User: The target is an N-acetyltransferase from Beijerinckiaceae.

Target sequence: MQIREAEERDLPAMLALYNDAILNSLAIWQYDPVDLDNRRTWLHDKRARNFPLLIAEDAQGFAGYATYGDFRPFAGYHRTVENSVYIMPERRGAGVGRALMNALLDIARERGVHMMVAAIALPNDGSVALHKAMGFDKVGLMPQVGYKKNQFLDLLLMQRQV

Starting minibinder: VRREVSEEELRRYLRRFERFARREFRRRLRRLGRRPRLRRYRMEVYYAIDEDGNVYFAALIRLARGRTFIFIRVFRN

Folding the sequences together gives this model.
């Protein structure tokens, strides 16, 4: 398993996985899929802000990606980031998430990040388990703040000192 | 970069990729115990071309009842 920075060539796979999450899960509280230009802009914004965008790949190809960005916009939050991790459905449970998160935490530490936050739409046992395994603690639950697929959804906040 | 893959070449790669994606999709459905029904799905295809002329494809196949599948392949120039 190799972890590297994302390139333009990774956009088709990242887009497919992002749109799969929008259409086939509760993980993203967007309703409509996005296009390639949307993700190209997003990639360039990550680069411009010097946020890492990491892909995992092996001999079988693309396995997933992870990134972090601002937790909240005010300047006092600049040492806190919020992560995102997306793994190909058939690659889940095989250590891909752990590899991505380890690399992301290493970069965060190197860059002086103090706290990493995960905001997890429930239910999502896989994401909760991954973050717990990576040393995140549950720090808050916000009931019914999301709405998707005809239901209200809870947001679980987990965090870890980097 | 664009000069390394012609429009005609890209169309040929696209046709090859679509056949691959449909074949893998049907295999996946059979493993799930379902009969393949091509008319009951939508496929979106995304691509990017690198500086060496390799073409990176991804397909998102969506069943009428909300289930989605992802297939990825690279064709080397």

Expert: All structures and effects on binding described here are computed predictions, not laboratory measurements.

User: What does E44T+A48K do to the binder?

Expert: It is predicted to impair binding, so the starting design remains the template. Position 44 has no stable contact either way. A48 rests on target P12; K48 also reaches target R9 and forms a salt bridge with E8. However, it approaches target R40, and binder Y56 loses its hydrogen bond to R9. Charge repulsion and that loss may outweigh the gains.

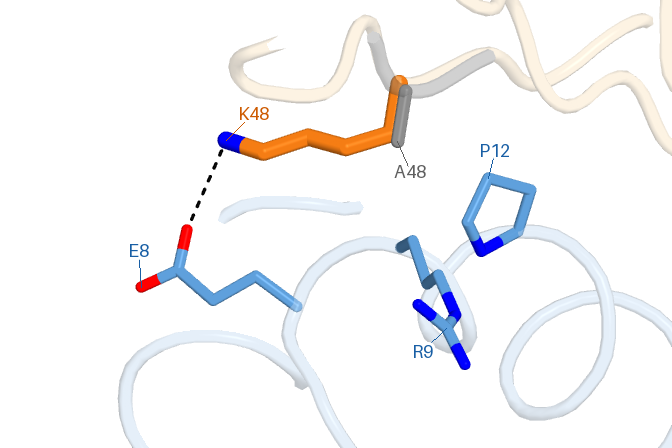
A48K beside target E8, R9 and P12, with the old side chain gray, the new one orange and target residues blue. In every panel, a dashed line is a polar contact in that particular model; the text counts only contacts that most of the models share.

User: What about Y56E+G66H?

Expert: The modelled interaction gets much weaker. In the template, Y56 lies against target R9 and hydrogen-bonds to it, while G66 grazes target L23 and N24. The variant cannot be placed reliably, so contacts cannot explain the loss.

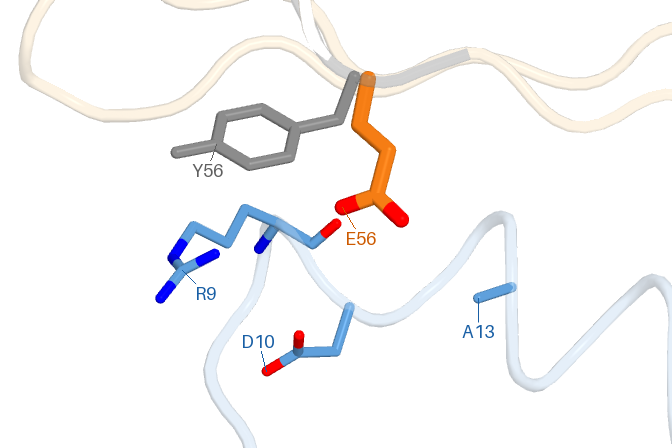
Y56E near target R9, D10 and A13.

User: And A48S+Y56H?

Expert: Predicted binding is about unchanged, and the template stays. S48 keeps the contact with target P12 and hydrogen-bonds to the backbone of target E8. H56 still leans on target R9 without tyrosine's hydrogen bond, suggesting that bond is dispensable or compensated.

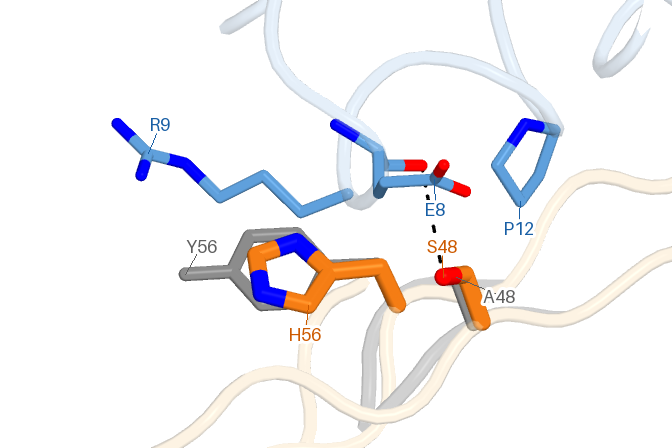
A48S+Y56H with target E8, R9 and P12.

User: How does Y56L+R62G fare?

Expert: It is predicted to destabilize the complex greatly. It replaces the ring against target R9 and removes the side chain against target L23. No dependable binding arrangement emerges, and either mutation could be responsible.

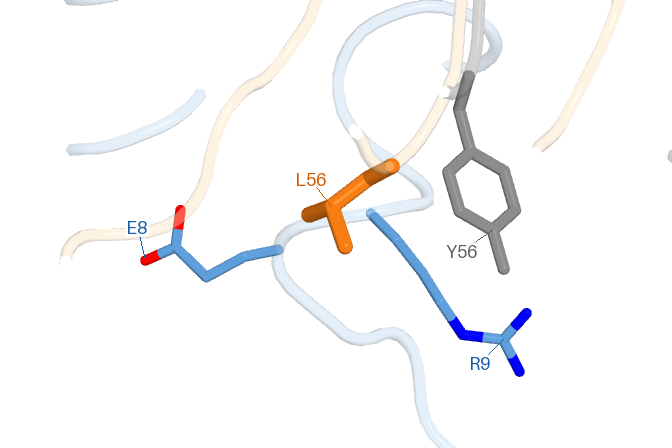
Y56L overlaid on the template's pose, near target E8 and R9.

User: What happens with Y56F+A58N?

Expert: This variant is predicted to impair binding severely, and its placement is uncertain. Phenylalanine retains a ring for target R9, whereas asparagine puts a larger, polar group where A58 meets target P12. Crowding there is plausible, but the mutations are not separated.

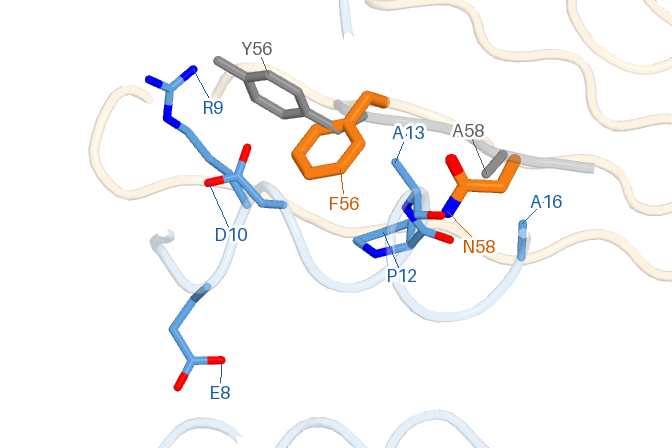
Y56F+A58N overlaid on the template's pose, near target R9, P12, A13 and A16.

User: And G66L+I70K?

Expert: The modelled interaction becomes far weaker, with no trustworthy pose. G66 is peripheral, but I70 nestles against target A16, L17, D20 and M88. Burying lysine's charge in that mostly nonpolar patch could be costly, though losing the glycine may also matter.

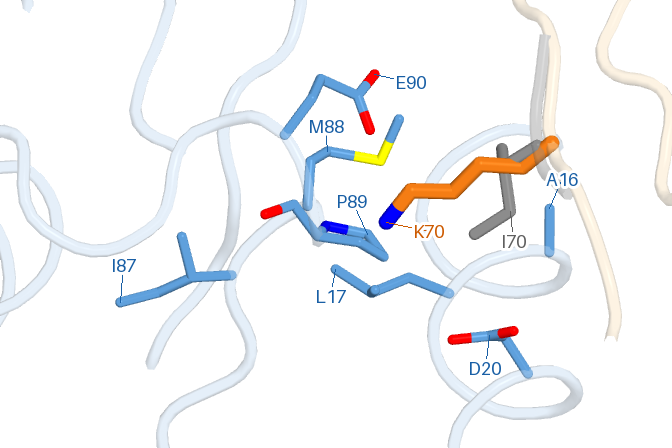
I70K overlaid on the template's pose, among target A16, L17, D20 and M88.

User: What does Y46F+A48E do?

Expert: Predicted binding stays level, so neither mutation is kept. F46 preserves tyrosine's packing on target P12, L15 and A16 but loses the hydrogen bond to N19. E48 keeps target P12 and adds L36 and a salt bridge to R40, while binder R28 pairs with target E90. The lost bond and E48's proximity to negatively charged target E8 may cancel these gains.

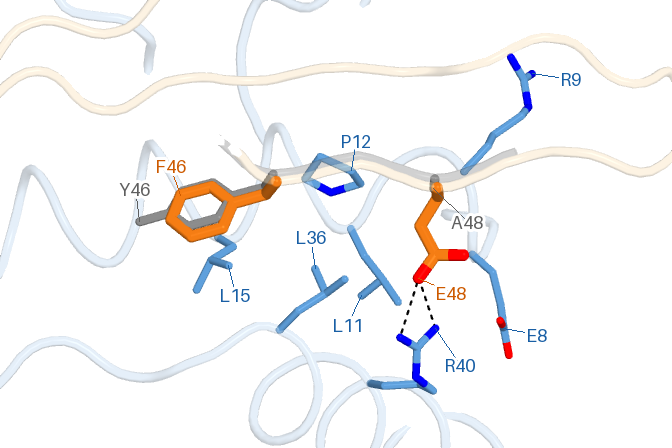
Y46F+A48E with target E8, P12, L15, L36 and R40.

User: How about A48V+T68S?

Expert: It is predicted to improve binding and becomes the template. V48 extends alanine's contact with target P12 to R9 and L36, adding packing without charge. S68 keeps threonine's hydrogen bond to target D20 and adds one to N24, which threonine only rested against. Either could drive the gain, which comes despite binder Y56 losing its hydrogen bond to target R9.

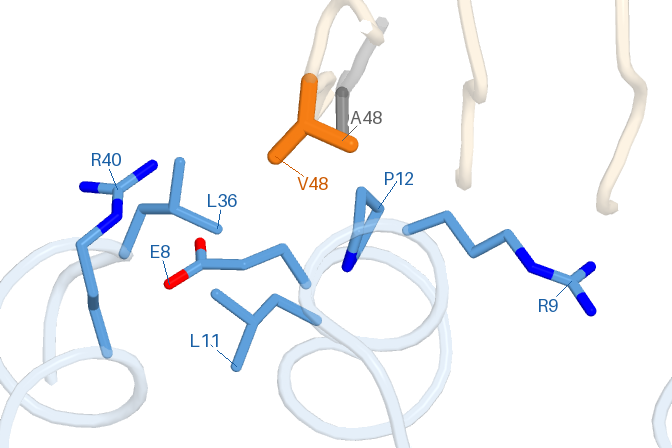
A48V among target R9, P12 and L36.

User: What comes of R62S+I72L?

Expert: The modelled interaction gets stronger, and both mutations join the template. Binder position 62 trades packing on target L23 for a hydrogen bond to target N24, while binder S68 loses its own bond to N24. L72 touches target A13, F62 and M88, as isoleucine did. A better polar fit or better nonpolar shape could each explain the result.

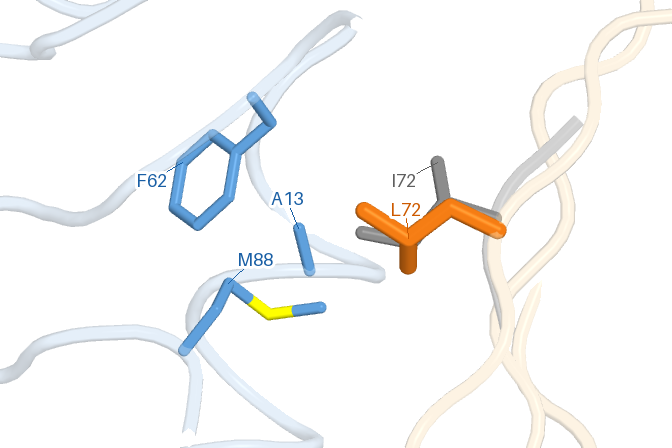
I72L against target A13, F62 and M88.

User: And D50L+Y56H?

Expert: The complex is predicted to be about as stable, so the template stands. Unlike D50, L50 settles against target E8 and R9, and H56 keeps the R9 contact. However, binder V48 loses target R9 and binder I70 loses target D20, possibly offsetting the new packing.

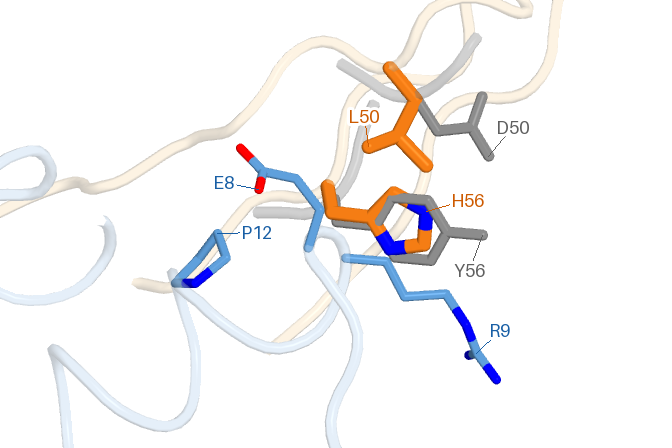
D50L+Y56H beside target E8, R9 and P12.

User: What about R3I+Y56H?

Expert: Predicted binding hardly moves, and the variant is set aside. Binder loop position 3 makes no lasting target contact with either residue, and histidine takes over tyrosine's packing on target R9.

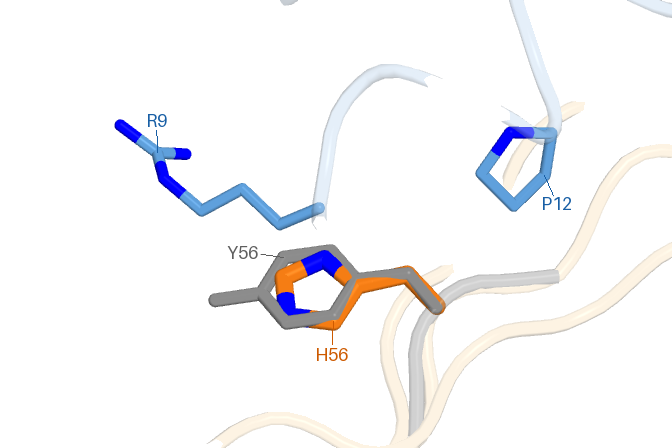
Y56H with target R9 and P12.

User: And R34L+Y56H?

Expert: The modelled interaction is essentially unchanged, as is the template. Binder loop position 34 stays out of steady contact, and H56 again meets target R9, suggesting either ring serves there.

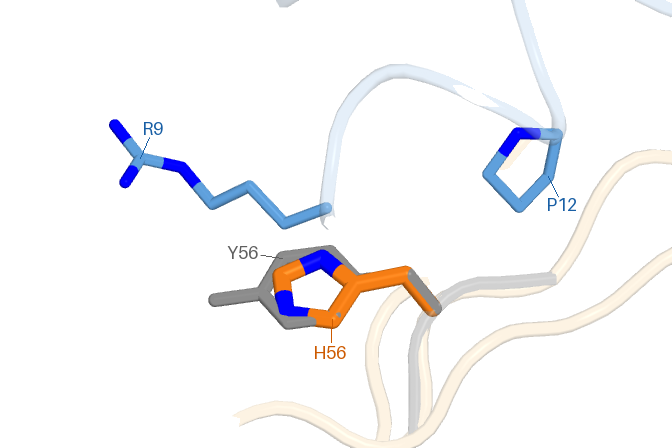
Y56H next to target R9 and P12.

User: How does Y56A+A58D fare?

Expert: It is predicted to destabilize the complex sharply, leaving no reliable pose. Alanine removes the ring against target R9, and aspartate puts a charge where a methyl group met target P12. Like A58N, this hints that position 58 should stay small and nonpolar, but both variants also change Y56.

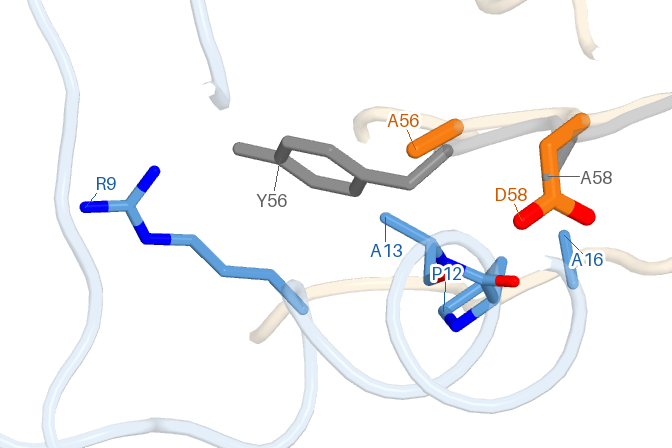
Y56A+A58D overlaid on the template's pose, near target R9, P12, A13 and A16.

User: What does R34L+E44R do?

Expert: It leaves predicted binding about the same and is not adopted. Position 34 still has no steady target contact. E44 only brushes target N19 and L23, whereas the longer R44 lies against L23, apparently to little benefit.

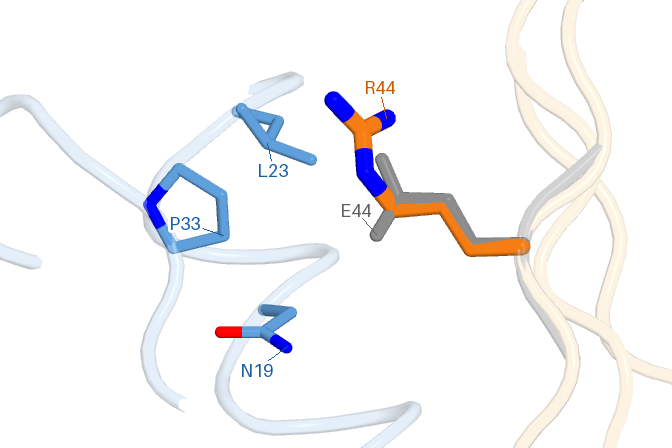
E44R near target N19, L23 and P33.

User: What about Y47E+S68T?

Expert: The modelled interaction gets much weaker. Position 47 only skims target P12 and L36 before and after. T68 keeps serine's hydrogen bond to target D20 and contact with N24, adding packing on D20, while binder V48 loses target R9. These small shifts do not explain the drop. Since earlier templates carried T68, Y47E may be unsettling the binder's own strand.

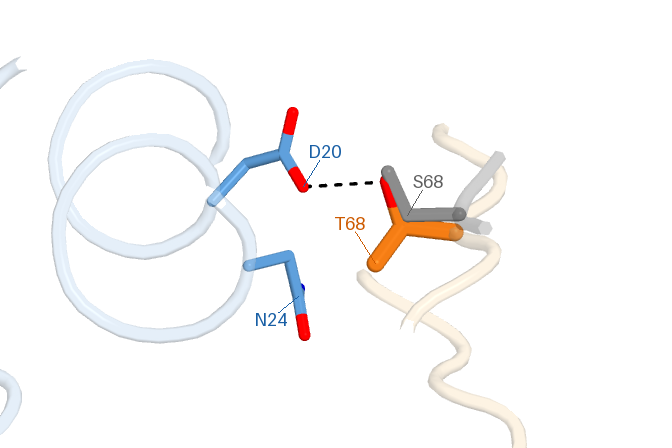
S68T beside target D20 and N24.

User: And L60N+I70Y?

Expert: This pair is predicted to impair binding greatly. N60 gives up leucine's packing on target N19 and D20. Y70 retains target A16 and D20 but loses L17 and M88, perhaps because its ring fits poorly. Binder V48 also parts from target L36, and binder S68 from target N24, suggesting wider loosening.

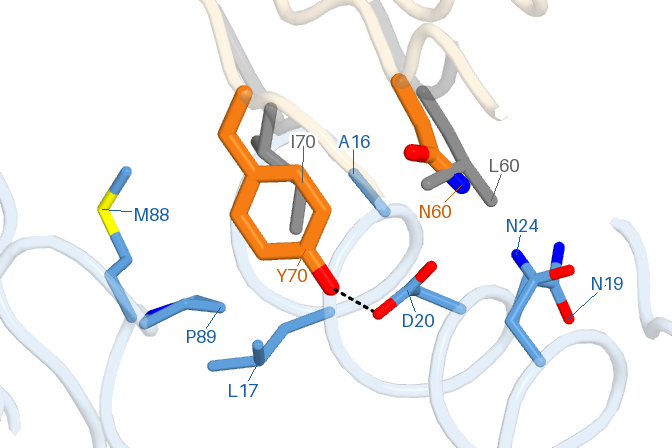
L60N+I70Y with target A16, L17, N19, D20 and M88.

User: Which design is best overall, and what does this target want?

Expert: The best carries A48V+R62S+T68S+I72L and is predicted to bind far better than the start, with a confidently modelled interface.

Final sequence: VRREVSEEELRRYLRRFERFARREFRRRLRRLGRRPRLRRYRMEVYYVIDEDGNVYFAALISLARGRSFIFLRVFRN

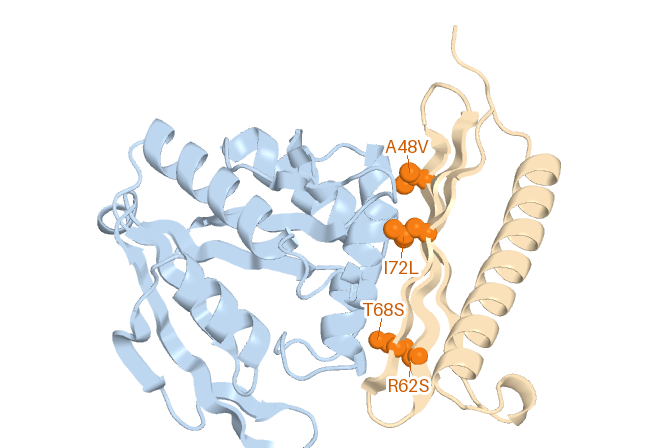
The final complex, with the target pale blue, the binder pale orange and side chains that differ from the start as orange spheres.

The predictions favor three binder strands laying mostly nonpolar side chains across a largely helical target surface. Around target P12, they favor an aromatic residue at binder position 46, valine at 48 and alanine at 58, with tyrosine or histidine at 56 against target R9. Aliphatic side chains continue the interface: L60 on target N19 and D20, I70 on target A16, L17, D20 and M88, and L72 on target A13, F62 and M88. Small hydroxyl-bearing residues at binder positions 62 and 68 hydrogen-bond to target N24 and D20, respectively.

The predictions disfavor lysine at binder position 48, glutamate at 47, losing the ring at 56, larger polar residues at 58, asparagine at 60, and lysine or tyrosine at 70. Glycine at 62 and replacements of G66 also warrant caution. Because every variant pairs mutations, these single-position preferences remain inferences.